The target was a bacterial DUF1330 domain-containing protein, with the sequence: MSVYSITSINVKDWDAYNEYMKLVPPIIKKFGGRYIVRGGKIHSDTTTWQPNRVVILEFPTIEQMKEFRESEEYKPVAAIRQGASTSESFVVEGFDQN

The starting design was a helical minibinder of 87 residues: SEKEEMAERIARAFSILLRKAKNEEELNEILKDLKKAYEEMKPYAKAYKKFTLSDLEKAKKIANEEGKKIIEEILKMIEEEIEEEKR

Predicted structure:
Amino acid sequence: MSVYSITSINVKDWDAYNEYMKLVPPIIKKFGGRYIVRGGKIHSDTTTWQPNRVVILEFPTIEQMKEFRESEEYKPVAAIRQGASTSESFVVEGFDQN
Amino acid sequence: SEKEEMAERIARAFSILLRKAKNEEELNEILKDLKKAYEEMKPYAKAYKKFTLSDLEKAKKIANEEGKKIIEEILKMIEEEIEEEKR
Repeated sequence: MSVYSITSINVKDWDAYNEYMKLVPPIIKKFGGRYIVRGGKIHSDTTTWQPNRVVILEFPTIEQMKEFRESEEYKPVAAIRQGASTSESFVVEGFDQN
Repeated sequence: SEKEEMAERIARAFSILLRKAKNEEELNEILKDLKKAYEEMKPYAKAYKKFTLSDLEKAKKIANEEGKKIIEEILKMIEEEIEEEKR
């Protein structure tokens, strides 16, 4: 079952975060992931939650997502993001209508 | 090759981390991680040299004694591996 990583991000250092954005897509693809949302325009806000940037990644399985997150290749790339931003994230299972 | 591309991405990431280190403690941790990553990817020393040499030399000027020692070890390992590849 496909899984979705939903991340709300506040970028503090756009110079570093832009470098992260260049490095990470090939790694995501290597583990079977794809972008569903990558910082797209947010059309509505609530009165209490106003995210700045949202990224949604899809992976075919939770195992592939875990392999991506734990990969030696991703670790230093993830450290760039962690130094350049703050974020909150969770993972949910998709809904298969077929 | 896939492993060469992986080594290049890792080395480019460390170049960025070295440039963005905020203090001596953070720099030392980055250097320890870089040393470990390079030890696991020795066959690709040229990628590490290409992407990290300039940043390592700059970091050496501002590192504490621990950091300078780690930088010297990294540079020595890279150069030795490159010389062995010429054989």

The site lay mainly on target helices, where a nonpolar patch (Leu23, Pro26, Pro76, Val77, Ala79 and Ile80) was bordered by Asp13, Glu19, Lys30, Glu72 and Glu73. The binder's first helix covered this patch, while its second passed near target Glu72. All structures were generated by a model, and effects on binding were predicted from them rather than measured. Each step modified the baseline, the best design up to that point.

The first step changed binder isoleucine 16 to valine and tyrosine 38 to leucine, and predicted binding was stronger. Although shorter by one carbon, Val16 still rested against target Glu19 and Ile80, while position 38 had no persistent target contact in either form. The contacts did not explain the gain. Both substitutions entered the baseline.

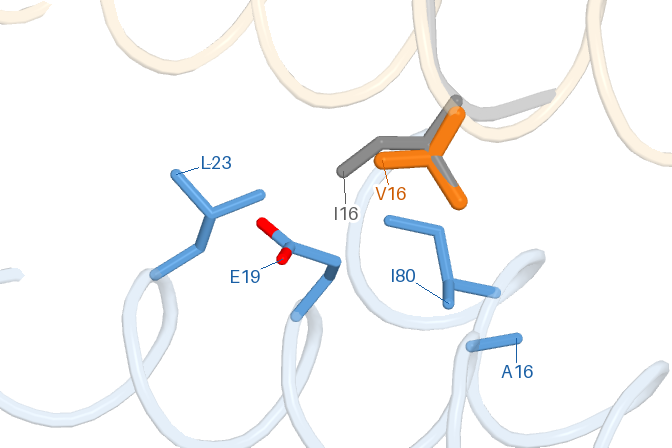
Binder isoleucine 16 (old side chain, gray) to valine (new, orange), with target Ala16, Glu19, Leu23 and Ile80 (blue). Throughout, dashed lines are the polar contacts of just the one model drawn; some don't hold up in repeat predictions, and the text doesn't count them.

Changing glutamate 40 to lysine, methionine 41 to histidine and isoleucine 62 to valine strengthened predicted binding. On the second helix, Glu40 had placed a negative charge beside target Glu72. Lys40 replaced that likely repulsion with a salt bridge, and His41 added a hydrogen bond to the same glutamate. These contacts plausibly mattered more than Val62, which lay outside the interface. All three substitutions were carried forward.

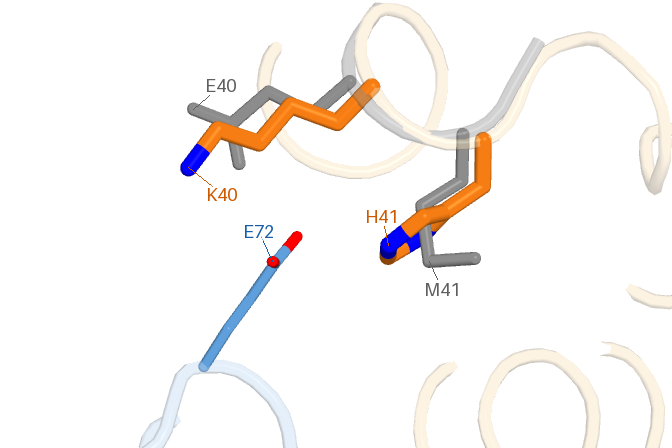
Glutamate 40 to lysine and methionine 41 to histidine, beside target Glu72.

With methionine 6 to tyrosine and lysine 20 to tyrosine, predicted binding was weaker. Tyr6 still touched target Glu73, but Tyr20 lay against target Asp15 and Ala16 without the lysine's salt bridge to Asp13. Binder Glu2 also lost its bridge to target Lys30. A new hydrogen bond from binder Lys22 to the backbone of target Gly83 apparently did not compensate.

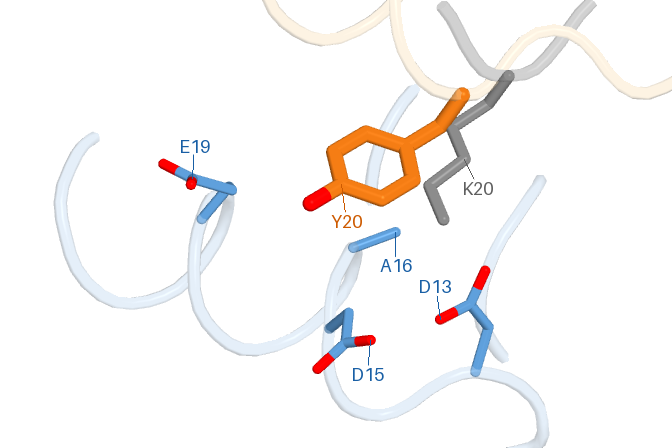
Lysine 20 to tyrosine, with target Asp13, Asp15, Ala16 and Glu19.

The next step combined alanine 13 to isoleucine, phenylalanine 14 to isoleucine and valine 16 to tyrosine, giving far weaker predicted binding. The binder could not be placed reliably. Ala13 had nestled against target Pro76 and Val77, and Val16 against Ile80, so larger side chains may have held the helix off the patch.

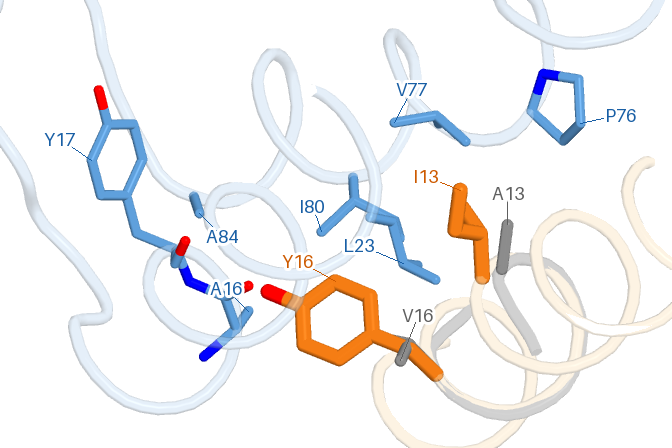
Alanine 13 to isoleucine and valine 16 to tyrosine, overlaid on the baseline pose near target Pro76, Val77 and Ile80.

Methionine 6 to isoleucine, leucine 17 to glutamine and arginine 19 to asparagine together weakened predicted binding greatly and left the pose uncertain. Leu17 had covered target Pro76, Ala79 and Ile80, whereas Arg19 had only grazed target Glu19. A polar amide facing that nonpolar surface was a likely cause, since burying it would sacrifice hydrogen bonds to water.

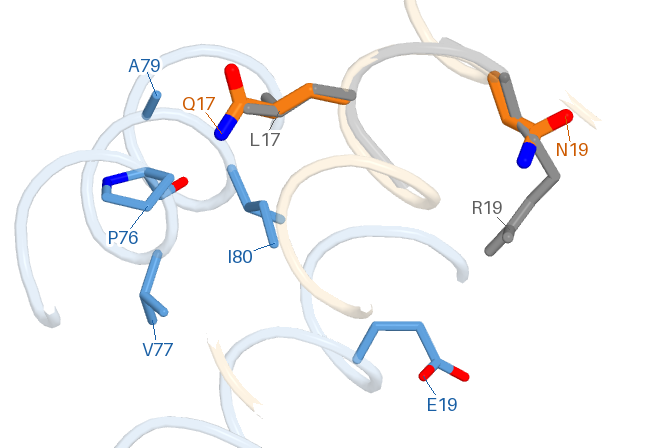
Leucine 17 to glutamine and arginine 19 to asparagine, overlaid on the baseline pose near target Glu19, Pro76 and Ile80.

After arginine 9 to lysine, alanine 13 to serine and arginine 19 to glutamine, predicted binding was much weaker, and no dependable arrangement emerged. Arg9 had both lain against target Pro26 and paired with Glu73. Lysine may have lacked the reach for both, and the serine hydroxyl may have suited its nonpolar surroundings poorly.

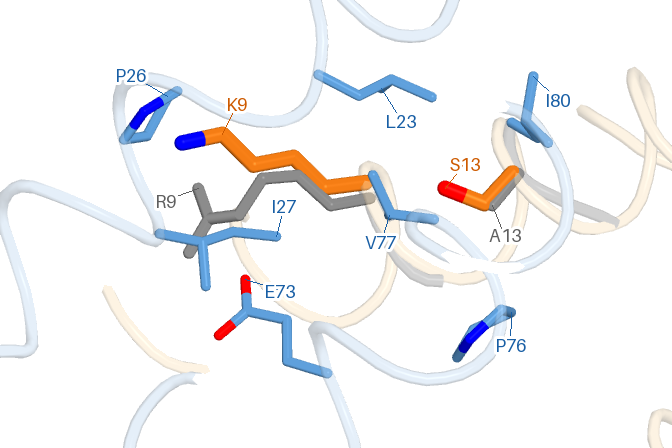
Arginine 9 to lysine and alanine 13 to serine, overlaid on the baseline pose near target Pro26, Glu73 and Val77.

Changing isoleucine 10 to valine and proline 43 to phenylalanine left predicted binding about the same. Val10 retained contact with target Glu73 but no longer reached Pro76, suggesting that the latter contact was dispensable. Loop position 43 stayed off the interface. Neither substitution was kept.

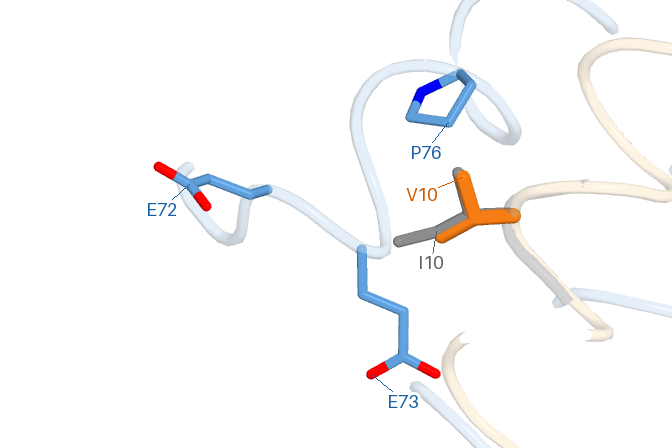
Isoleucine 10 to valine, with target Glu72, Glu73 and Pro76.

A step combining glutamate 2 to aspartate, alanine 13 to tyrosine and histidine 41 to arginine made predicted binding far weaker. The model could not settle on a placement. An aromatic ring probably overfilled the space Ala13 had occupied, although the other substitutions also put contacts with target Lys30 and Glu72 at risk.

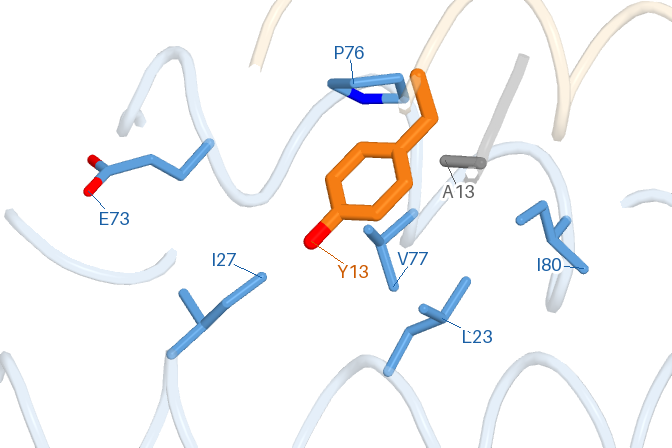
Alanine 13 to tyrosine, with target Leu23, Pro76, Val77 and Ile80.

With phenylalanine 14 to tyrosine and lysine 86 to serine, predicted binding was essentially unchanged. Either ring at position 14 rested on target Pro76, and position 86 made no lasting target contact. Binder Asp33 gained a salt bridge to target Lys75, while binder Ile10 lost touch with Pro76. The baseline was retained.

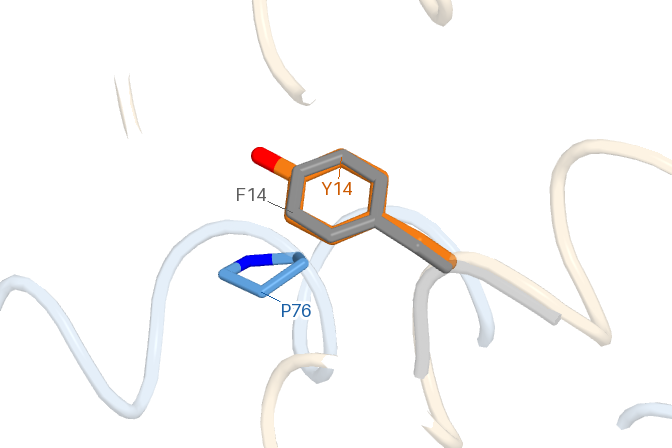
Phenylalanine 14 to tyrosine, beside target Pro76.

Leucine 17 to phenylalanine, paired with arginine 19 to tryptophan, produced much weaker predicted binding and no trustworthy pose. Phenylalanine preserved the nonpolar character of Leu17, so shape may also have mattered against target Pro76, Ala79 and Ile80. The bulky tryptophan at the edge of the interface could also have been responsible.

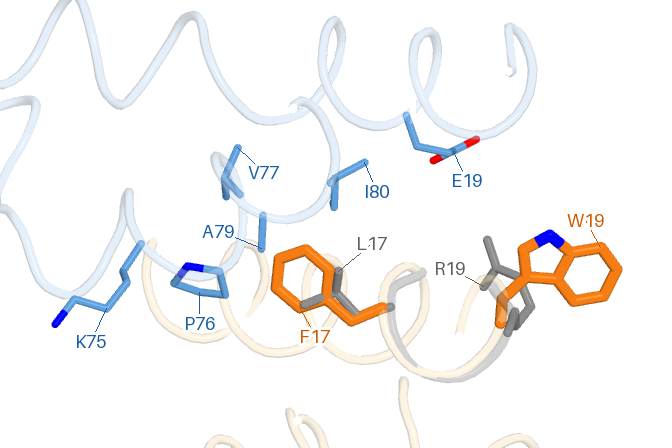
Leucine 17 to phenylalanine and arginine 19 to tryptophan, overlaid on the baseline pose near target Glu19, Pro76 and Ile80.

When lysine 40 was changed to asparagine and histidine 41 to methionine, predicted binding weakened sharply. The salt bridge and hydrogen bond to target Glu72 disappeared, and the binder shifted, leaving Asn40 just brushing target Glu19 and Lys22. Binder Glu2 and Arg9 lost their salt bridges too, suggesting that the grip on Glu72 had helped position the first helix.

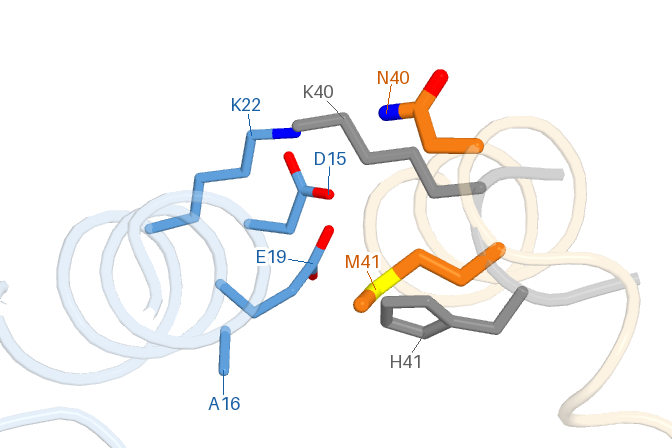
Lysine 40 to asparagine and histidine 41 to methionine, with the old binder overlaid on the new pose near target Glu19 and Lys22.

Methionine 6 to asparagine, arginine 12 to tryptophan and lysine 20 to glutamine gave far weaker predicted binding. The binder adopted a different pose: position 6 moved from target Glu73 to Asp13, Ala16 and Gly83, while position 20 travelled the opposite way. Trp12 met target Pro76 and Ala79 instead of Leu23. Removing two positive side chains may have erased cues that oriented the helix.

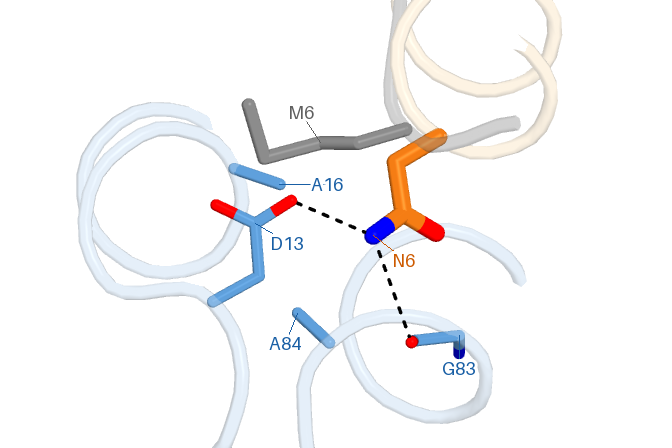
Methionine 6 to asparagine, with the old binder overlaid on the new pose near target Asp13, Ala16 and Gly83.

For methionine 6 to isoleucine with arginine 12 to proline, predicted binding was weaker. The two positions kept their respective contacts with target Glu73 and Leu23, but binder Arg9 came away from target Pro26. Proline lacks the backbone hydrogen needed for helical hydrogen bonding and may have distorted the first helix.

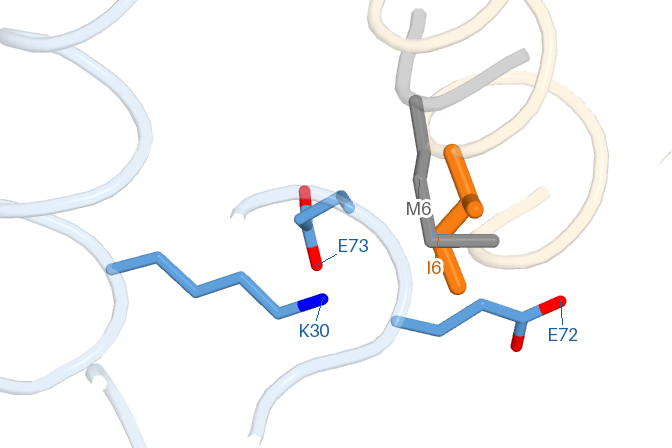
Methionine 6 to isoleucine, with target Lys30, Glu72 and Glu73.

The following step changed glutamate 2 to isoleucine, valine 16 to phenylalanine and histidine 41 to isoleucine, and predicted binding was much weaker. Phe16 additionally reached target Ala16, and binder Met6 gained contacts with target Pro26, Ile27 and Lys30. However, salt bridges to target Lys30, Glu73 and Asp13 vanished, along with the hydrogen bond to Glu72. Extra packing seemed a poor exchange for these polar interactions.

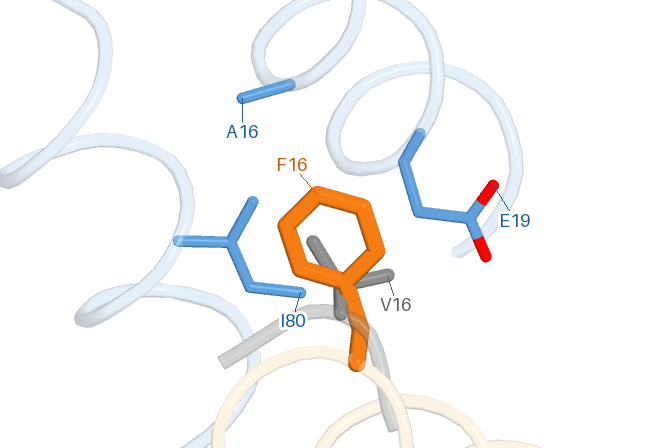
Valine 16 to phenylalanine, with target Ala16, Glu19 and Ile80.

Methionine 6 to alanine and histidine 41 to methionine made little difference to predicted binding and were not adopted. Ala6 still touched target Glu73, while Met41 gave up the hydrogen bond to Glu72. Because Met41 was tolerated here, its earlier failure alongside Asn40 pointed to Lys40 as the more important partner for target Glu72.

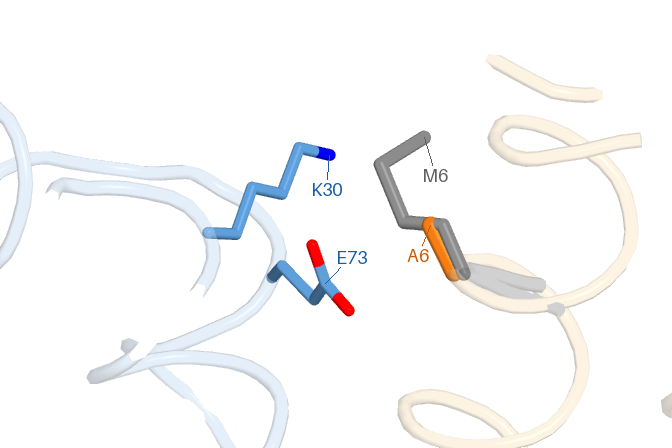
Methionine 6 to alanine, with target Lys30 and Glu73.

Combining arginine 12 to proline with leucine 17 to asparagine left predicted binding far weaker and the binder's placement unresolved. Pro12 had previously been compatible with a defined pose, so the larger decline probably reflected the short, polar asparagine replacing leucine over target Pro76, Ala79 and Ile80.

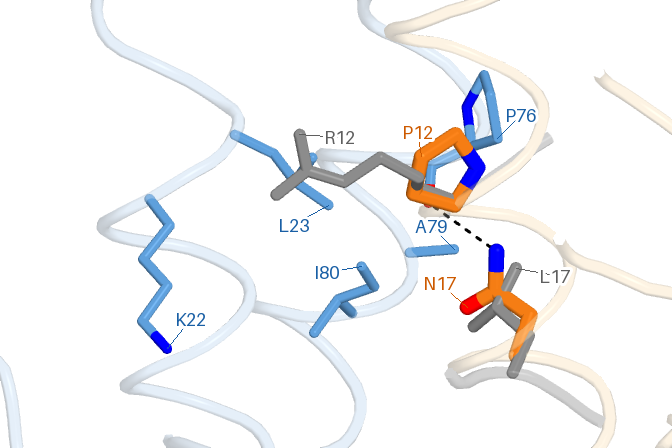
Leucine 17 to asparagine and arginine 12 to proline, with target Leu23, Pro76, Ala79 and Ile80.

With arginine 9 to lysine, arginine 19 to leucine and lysine 20 to arginine, predicted binding was much weaker. Arg20 preserved the salt bridge to target Asp13, and Leu19 surrendered only a marginal contact. Lys9 lay against target Leu23 and Pro26 without pairing with Glu73, and binder Glu2 lost its bridge to target Lys30. These losses apparently outweighed new contacts elsewhere, although a role for Arg19 could not be excluded.

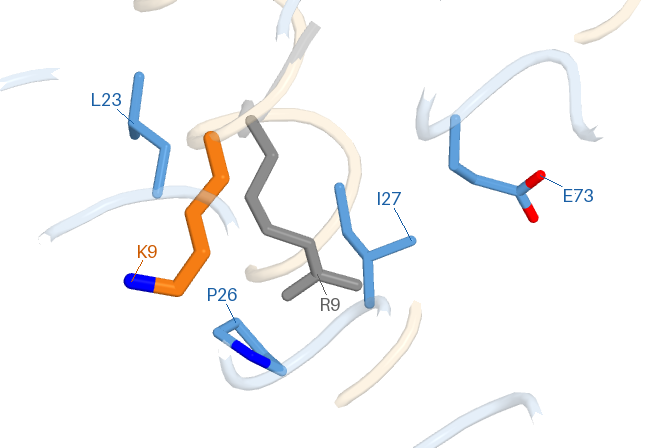
Arginine 9 to lysine, with target Leu23, Pro26, Ile27 and Glu73.

The best design was therefore the baseline from the second step, carrying Val16, Leu38, Lys40, His41 and Val62. Its interface was modelled with confidence, and its predicted binding was far stronger than that of the starting design. Its sequence was: SEKEEMAERIARAFSVLLRKAKNEEELNEILKDLKKALEKHKPYAKAYKKFTLSDLEKAKKVANEEGKKIIEEILKMIEEEIEEEKR

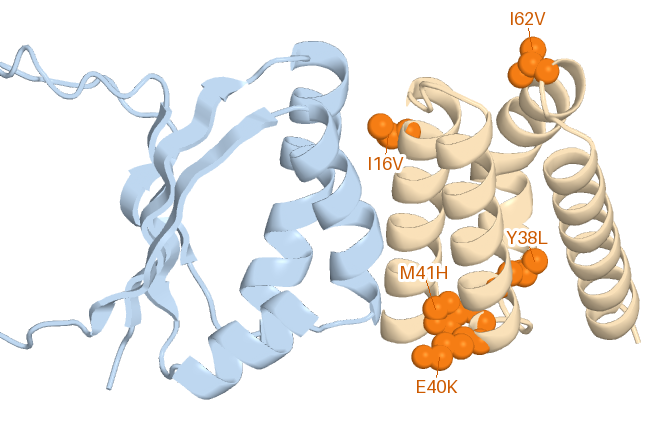
The final complex, with the target pale blue, the binder pale orange and side chains differing from the start as orange spheres.

For this target, the predictions favored an unbroken helix presenting closely fitted nonpolar side chains to the patch around Pro76 and Ile80: a very small residue at binder position 13, a compact aliphatic one at 16, leucine at 17, and phenylalanine or tyrosine at 14. Around that core they favored complementary charges, with binder Lys40 facing target Glu72, Arg9 facing Glu73, Lys20 facing Asp13 and Glu2 facing Lys30. Binder positions 6, 10 and 41 tolerated some variation. Because substitutions were always made in groups, these individual preferences remained inferences. The predictions argued against bulk at 13 or 16, polar or aromatic residues at 13 or 17, proline within the first helix, a negative charge beside target Glu72, and trading the bordering salt bridges for more nonpolar contact.